Researcher: The target is a DUF4325 domain-containing protein from Pseudomonadota: MNSQQPKDKQLSVADDFSPFPAGRFHDDGEFNGTRFREDFLVPALQALEPAGHLIVTFEGVAGLGSSFLDEAFGGLVRVDGYSKERLDECLEISAGADHELDDFVELALRYIQRAAEG

The starting antibody Fv is: VH: EVQLLESGGGVVQPGGSLRLSCAASGFVFPLFNMNWVRQAPGRGLEWVSAINHDGSRTYYADSVKGRFTISRDNSKNTLYLQMNSLRAEDTAVYYCAKGRGYSEDGYIPADFKYWGQGTLVTVSS VL: DIVMTQSPLSLPVTPGEPASISCRSSQSLLASDGYNYLDWYLQKPGQSPQLLIYLAFVRASGVPDRFSGSGSGTDFTLKISRVEAEDVGVYYCMQSIDSTVTFGQGTRLEIK

Computed backbone of the complex, before any changes:
Amino acid sequence: MNSQQPKDKQLSVADDFSPFPAGRFHDDGEFNGTRFREDFLVPALQALEPAGHLIVTFEGVAGLGSSFLDEAFGGLVRVDGYSKERLDECLEISAGADHELDDFVELALRYIQRAAEG
Amino acid sequence: EVQLLESGGGVVQPGGSLRLSCAASGFVFPLFNMNWVRQAPGRGLEWVSAINHDGSRTYYADSVKGRFTISRDNSKNTLYLQMNSLRAEDTAVYYCAKGRGYSEDGYIPADFKYWGQGTLVTVSS
Amino acid sequence: DIVMTQSPLSLPVTPGEPASISCRSSQSLLASDGYNYLDWYLQKPGQSPQLLIYLAFVRASGVPDRFSGSGSGTDFTLKISRVEAEDVGVYYCMQSIDSTVTFGQGTRLEIK
């Protein structure tokens, strides 16, 4: 799969949003999962050109809580109505060079899958 | 890849005008504040101007207020700097810089992770 | 405007040795969210500036861990645990706590 194209858009959780994302809802702090989804993920997905990909990198974050990941990524399916099939076509989640973050990438993908199942 | 490409620099006489452009790609431009930073030859960095993600708020260093106008066209992914009444001290390399996304606290997040290569403006008589 | 003052302005260093650069602001950079809005940048010869540290202590992605930032309020420090030849350039601190942005005057790091 060709993952780097001129139509691709980059989004960095650490550098574009916060190196300390936490929580699920707005009452949990400014850099919560709902805000990341609503203000960054959904608008970025809507702005993609045909055949373009949104590449979301976790590189640089201090840590990623399960509530943040579930609300940000599982919420794409539960709240915003994206299908897993569409997300598989247009969304790439990356740990960059920081392989310690690979588990968070897997967890984010698992939350998308779980939301699609249920 | 995030890329910023400045253009529009050149040589102009004092009192003249120039318009700089910055073409952005590789990120969702309308989500981010954008900035101009300049560097006179052999000198340090000086912030010039910022514009928020939707263009509703603009900010200027005192040295350029009333003479420079920052703007953006989100449909073209382009940042602009209109420079009027140019002076010799405006001679510098002008950089386009990508800021961090919107903050509800009213701060203009800077954290310039991405910079263009710069475009040279020379104001000489 | 908030004045940013760096020390020293010129810093010759032997390769492999540590280096430290100080930055002082005329007003507190500590925001109500508990973070200090202080960045460090490196401009290598002939290049655009690059972000090293933001929020006083957070390394930007891709920046080697020999770089670290510390401090709070008005006094901040950038440390390089072991200077390498590629670290040569001019280092700038920068504040972005309010609607204007100001840089320090720069610290030139050289290999002696």

Where do they meet?

Modeller: The structures and binding effects are all computed, not measured. Numbering is sequential along each chain. The heavy chain lies against a target strand at K9 and Q10, a loop carrying D15 and D16, and a helix bearing R35, D39, F40 and P43. The light chain also reaches target D15, along with P19 and F20.

Researcher: Would heavy R100K/D111R be preferred over the starting design?

Modeller: Yes, it is predicted to bind better and becomes the running best. In CDR-H3, K100 rests against target D16 as the arginine did. Heavy D111 had no stable contact, whereas R111 lies against target D15 and hydrogen bonds to the backbone of A14 and D15. Swapping an acid for a base plausibly suits this acidic loop, though the two mutations aren't separated.

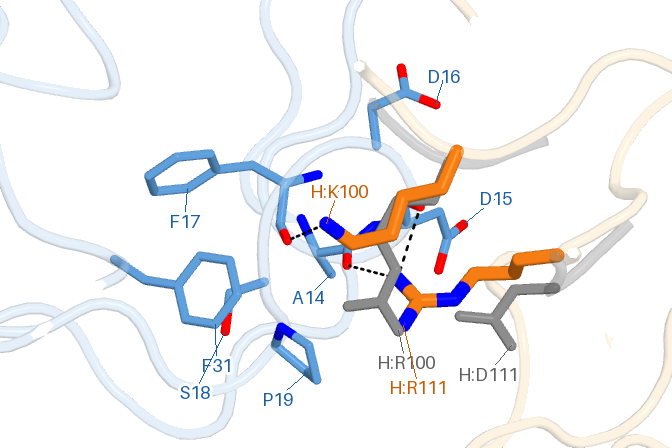
Heavy R100K/D111R near target A14, D15 and D16, with old side chains gray, new ones orange and target residues blue. Each close-up shows one of several predicted models, with close polar atoms joined by dashes; the discussion ignores those that don't recur across predictions.

Researcher: Does binding survive heavy Y102W/S103N intact?

Modeller: Yes, it improves in the prediction, so both mutations carry forward. Heavy Y102 only grazed target F40. The larger tryptophan packs against D39 and F40, with a backbone hydrogen bond to R35. Heavy N103 loses the serine's hydrogen bond to target E30, so better coverage of the helix is the likelier source of the gain.

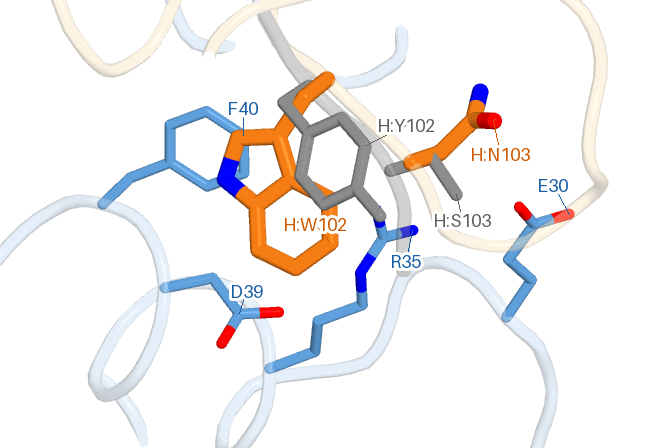
Heavy Y102W/S103N with target E30, R35, D39 and F40.

Researcher: Does heavy F32W/N103Y outperform the running best?

Modeller: No, it is predicted to underperform badly. Heavy F32, in CDR-H1, sat against target D16, while N103 brushed E30 and R35. Both replacements are bulkier and may crowd the interface, but the variant has no reliable pose to confirm that.

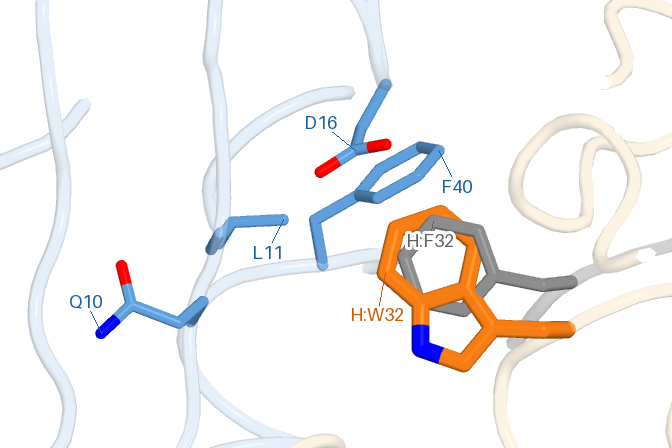
Heavy F32W with target Q10, L11, D16 and F40.

Researcher: Is heavy G26S/F27A with light Y54F/S61P worth synthesizing for tighter binding?

Modeller: No, predicted binding is far worse, and its placement is uncertain. Heavy G26 made a backbone hydrogen bond with target Q10, and F27 skimmed that strand. Light Y54 and S61 both hydrogen bonded to target D15. Phenylalanine and proline lack their hydroxyls, a plausible cost, although any of these mutations could contribute.

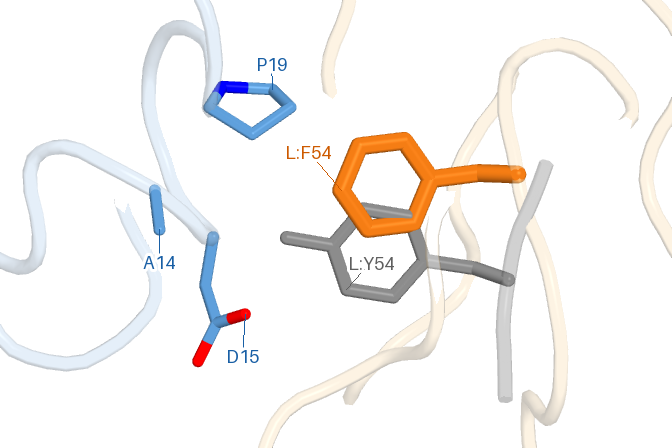
Light Y54F with target A14, D15 and P19.

Researcher: Would heavy G26S with light L55R be preferred over the running best?

Modeller: No, the running best is expected to bind far better, and no dependable pose emerges. Glycine may permit a backbone shape that helps heavy 26 pair with target Q10. Light L55 only brushed target P19 and F20, but arginine would bring a charge near those nonpolar rings, so either mutation could be responsible.

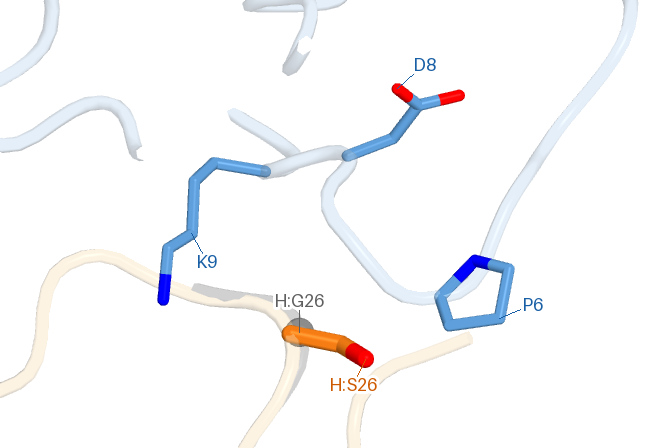
Heavy G26S with target P6, D8 and K9.

Researcher: Does binding hold up under heavy G26Y/W102F?

Modeller: No, it weakens sharply in the prediction. Heavy Y26 keeps the backbone bond to target Q10 and adds contact with P6, but heavy V2 loses its packing on Q10. The smaller F102 hardly reaches target D39 and F40 and loses the bond to R35. That thinner hold on the helix may explain part of the drop.

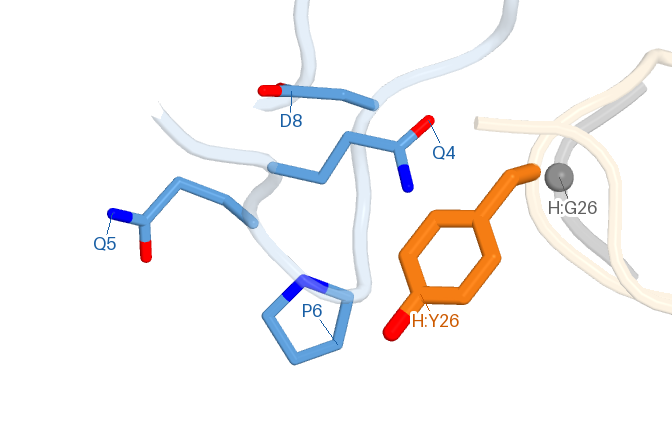
Heavy G26Y with target Q4, Q5, P6 and D8.

Researcher: Does heavy K100F/D105R/K113Y with light Y54A beat the running best?

Modeller: No, its computed binding is far poorer, with no trustworthy pose. Heavy K113 formed a salt bridge with target D15, K100 lay lightly against the same loop, and light Y54 hydrogen bonded to it. Removing those charges and the tyrosine probably outweighs any relief from replacing heavy D105, an acid close to target E30.

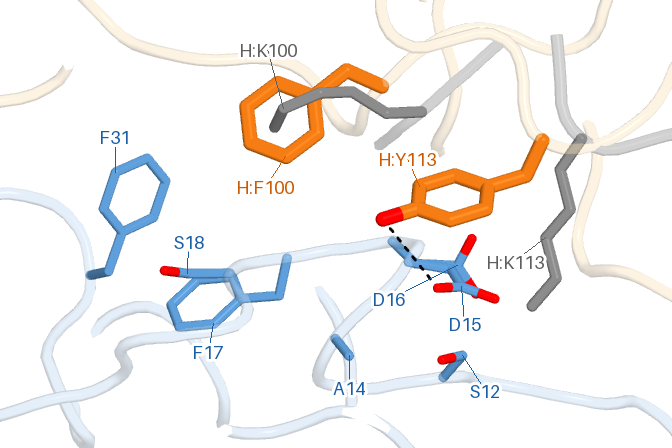
Heavy K100F/K113Y with target A14, D15, D16 and F17.

Researcher: Is heavy F32I/W102R worth making for tighter binding?

Modeller: No, it is predicted to bind worse. Heavy I32 still meets target D16, and R102 still packs on D39 and F40, but the backbone bond to R35 goes. Heavy K113 and light Y54 also stop packing on target D15. Losing two aromatic side chains may loosen the overall fit.

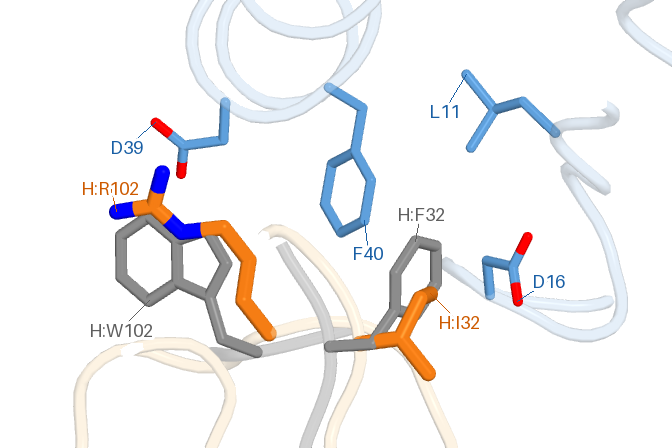
Heavy F32I/W102R with target L11, D16, D39 and F40.

Researcher: Would heavy W102R/D105S with light D33N/V101P be the better choice?

Modeller: No, the prediction favors the running best. Heavy R102 keeps the bond to target R35 and forms a salt bridge with D39, but gives up F40. Heavy S105 removes the like charge near target E30, and neither light position has a lasting contact before or after. The salt bridge may not make up for the lost aromatic packing.

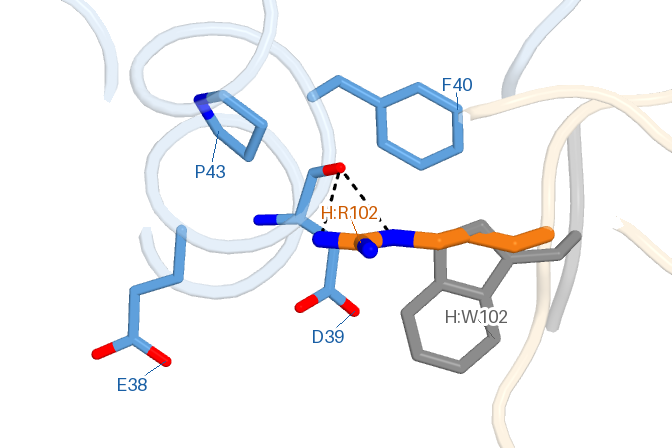
Heavy W102R with target E38, D39, F40 and P43.

Researcher: Does binding survive heavy V28E/F32N?

Modeller: No, modelled binding falls steeply, and the pose is unresolved. Heavy V28 nestled against target K9 and A44, and F32 against D16. Glutamate might seem to suit K9, but both mutations put polar groups where nonpolar side chains packed, which is probably costly.

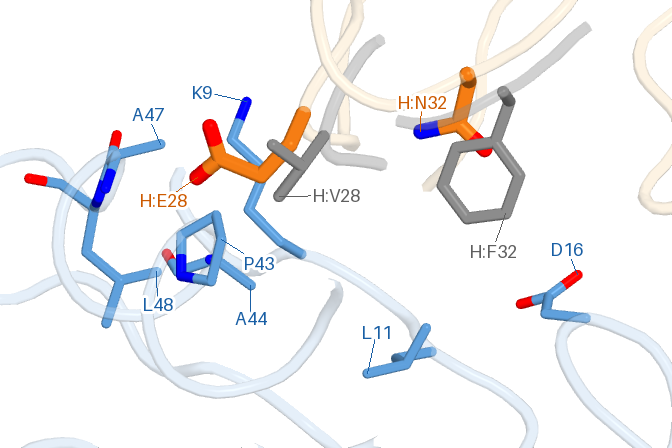
Heavy V28E/F32N laid onto the earlier design's pose, with target K9, D16 and A44.

Researcher: Does heavy P30F/N103S/D105S with light S99N outperform the running best?

Modeller: Yes, it is predicted to outperform it and takes its place. Heavy P30 made no steady contact, whereas F30 covers target P43 and A47, a nonpolar stretch of helix, as heavy L31 lets go of P43. Heavy S103 restores the hydrogen bond to target E30, and S105 removes the nearby negative charge. Light 99 stays without a stable contact. The heavy mutations all make chemical sense, but none is isolated.

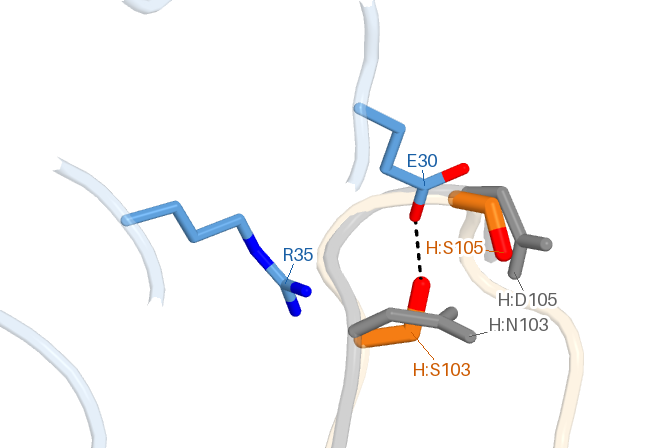
Heavy N103S/D105S with target E30 and R35.

Researcher: Is heavy K98R with light Y54Q worth synthesizing?

Modeller: No, it is expected to bind much worse. Heavy R98 preserves the salt bridge to target D16. Light Q54 still hydrogen bonds to target D15, but loses the tyrosine's bond to the A14 backbone and its packing on D15 and P19. Light S61 also drops its backbone bond to D15. This framework position seems to need both ring and hydroxyl, which fits the phenylalanine and alanine variants too.

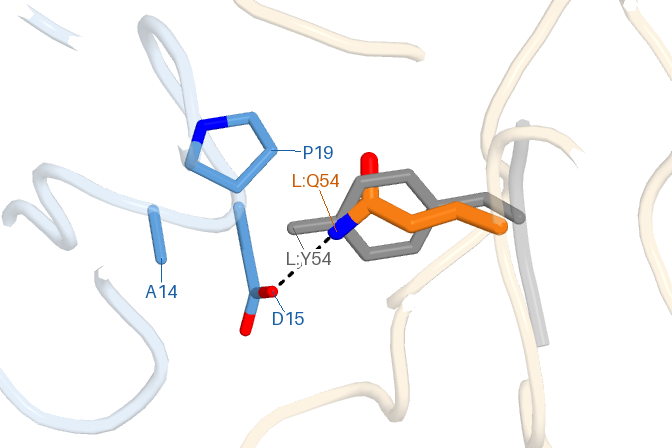
Light Y54Q with target A14, D15 and P19.

Researcher: Would heavy L31Y/F32N be preferred over the running best?

Modeller: No, predicted binding is far weaker, without a credible pose. Heavy L31 packed against target F40, and F32 against D16. Tyrosine may be too large at the first position, and asparagine too small and polar at the second.

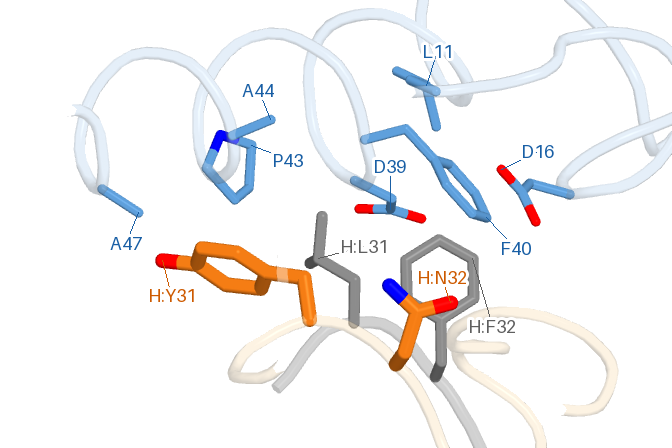
Heavy L31Y/F32N with target D16, F40 and P43.

Researcher: Does binding stay intact with heavy W102R and light V58L?

Modeller: No, it weakens greatly in the prediction. Heavy R102 forms a salt bridge with target D39 but loses F40 and the bond to R35. Light L58 keeps the valine's contacts with target P19 and F20, yet neighboring light F57 loses F20, perhaps displaced by the longer side chain.

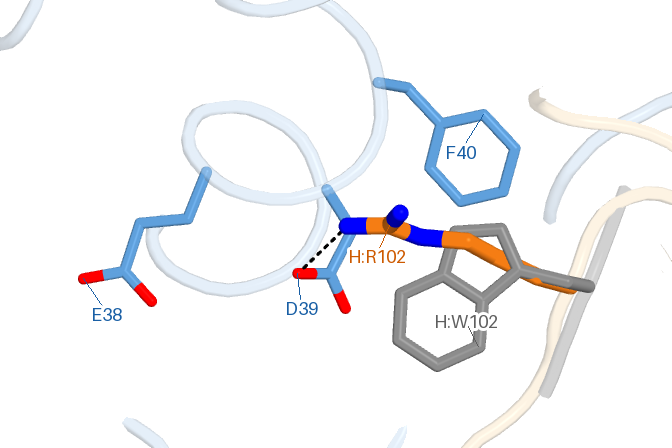
Heavy W102R with target E38, D39 and F40.

Researcher: Which design comes out best overall?

Modeller: The one carrying heavy P30F/R100K/Y102W/D105S/D111R and light S99N. It has a confidently modelled interface and is predicted to bind far better than the start: VH: EVQLLESGGGVVQPGGSLRLSCAASGFVFFLFNMNWVRQAPGRGLEWVSAINHDGSRTYYADSVKGRFTISRDNSKNTLYLQMNSLRAEDTAVYYCAKGKGWSESGYIPARFKYWGQGTLVTVSS VL: DIVMTQSPLSLPVTPGEPASISCRSSQSLLASDGYNYLDWYLQKPGQSPQLLIYLAFVRASGVPDRFSGSGSGTDFTLKISRVEAEDVGVYYCMQSIDNTVTFGQGTRLEIK

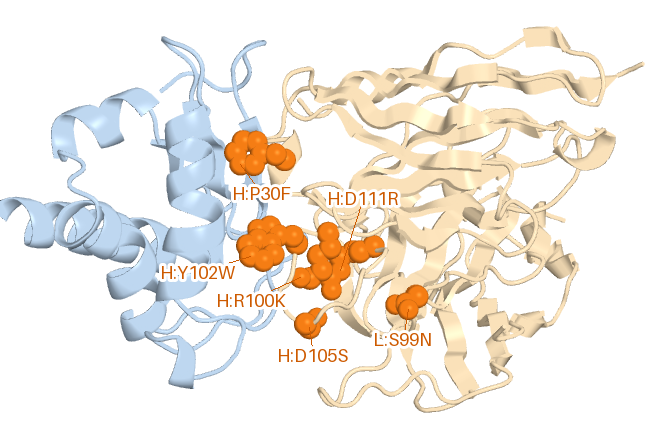
The final complex, with the target pale blue, the binder pale orange and side chains that differ from the start as orange spheres.

Researcher: What does this target want from a binder?

Modeller: The predictions favor basic and hydrogen-bonding side chains around its acidic loop: heavy K98 at target D16, and heavy R111 and K113 with light Y54 and S61 at D15. On the target's helix they favor nonpolar packing from heavy V28, F30, L31 and W102. Near target E30, they favor small neutral serines at heavy 103 and 105. Light Y35, F57 and V58 supply rings and nonpolar surface for target P19 and F20.

They argue against stripping positive charge from beside the acidic loop, or replacing heavy G26, F32, W102 or light Y54. Every variant that replaced one of those four fared worse, though always alongside other mutations.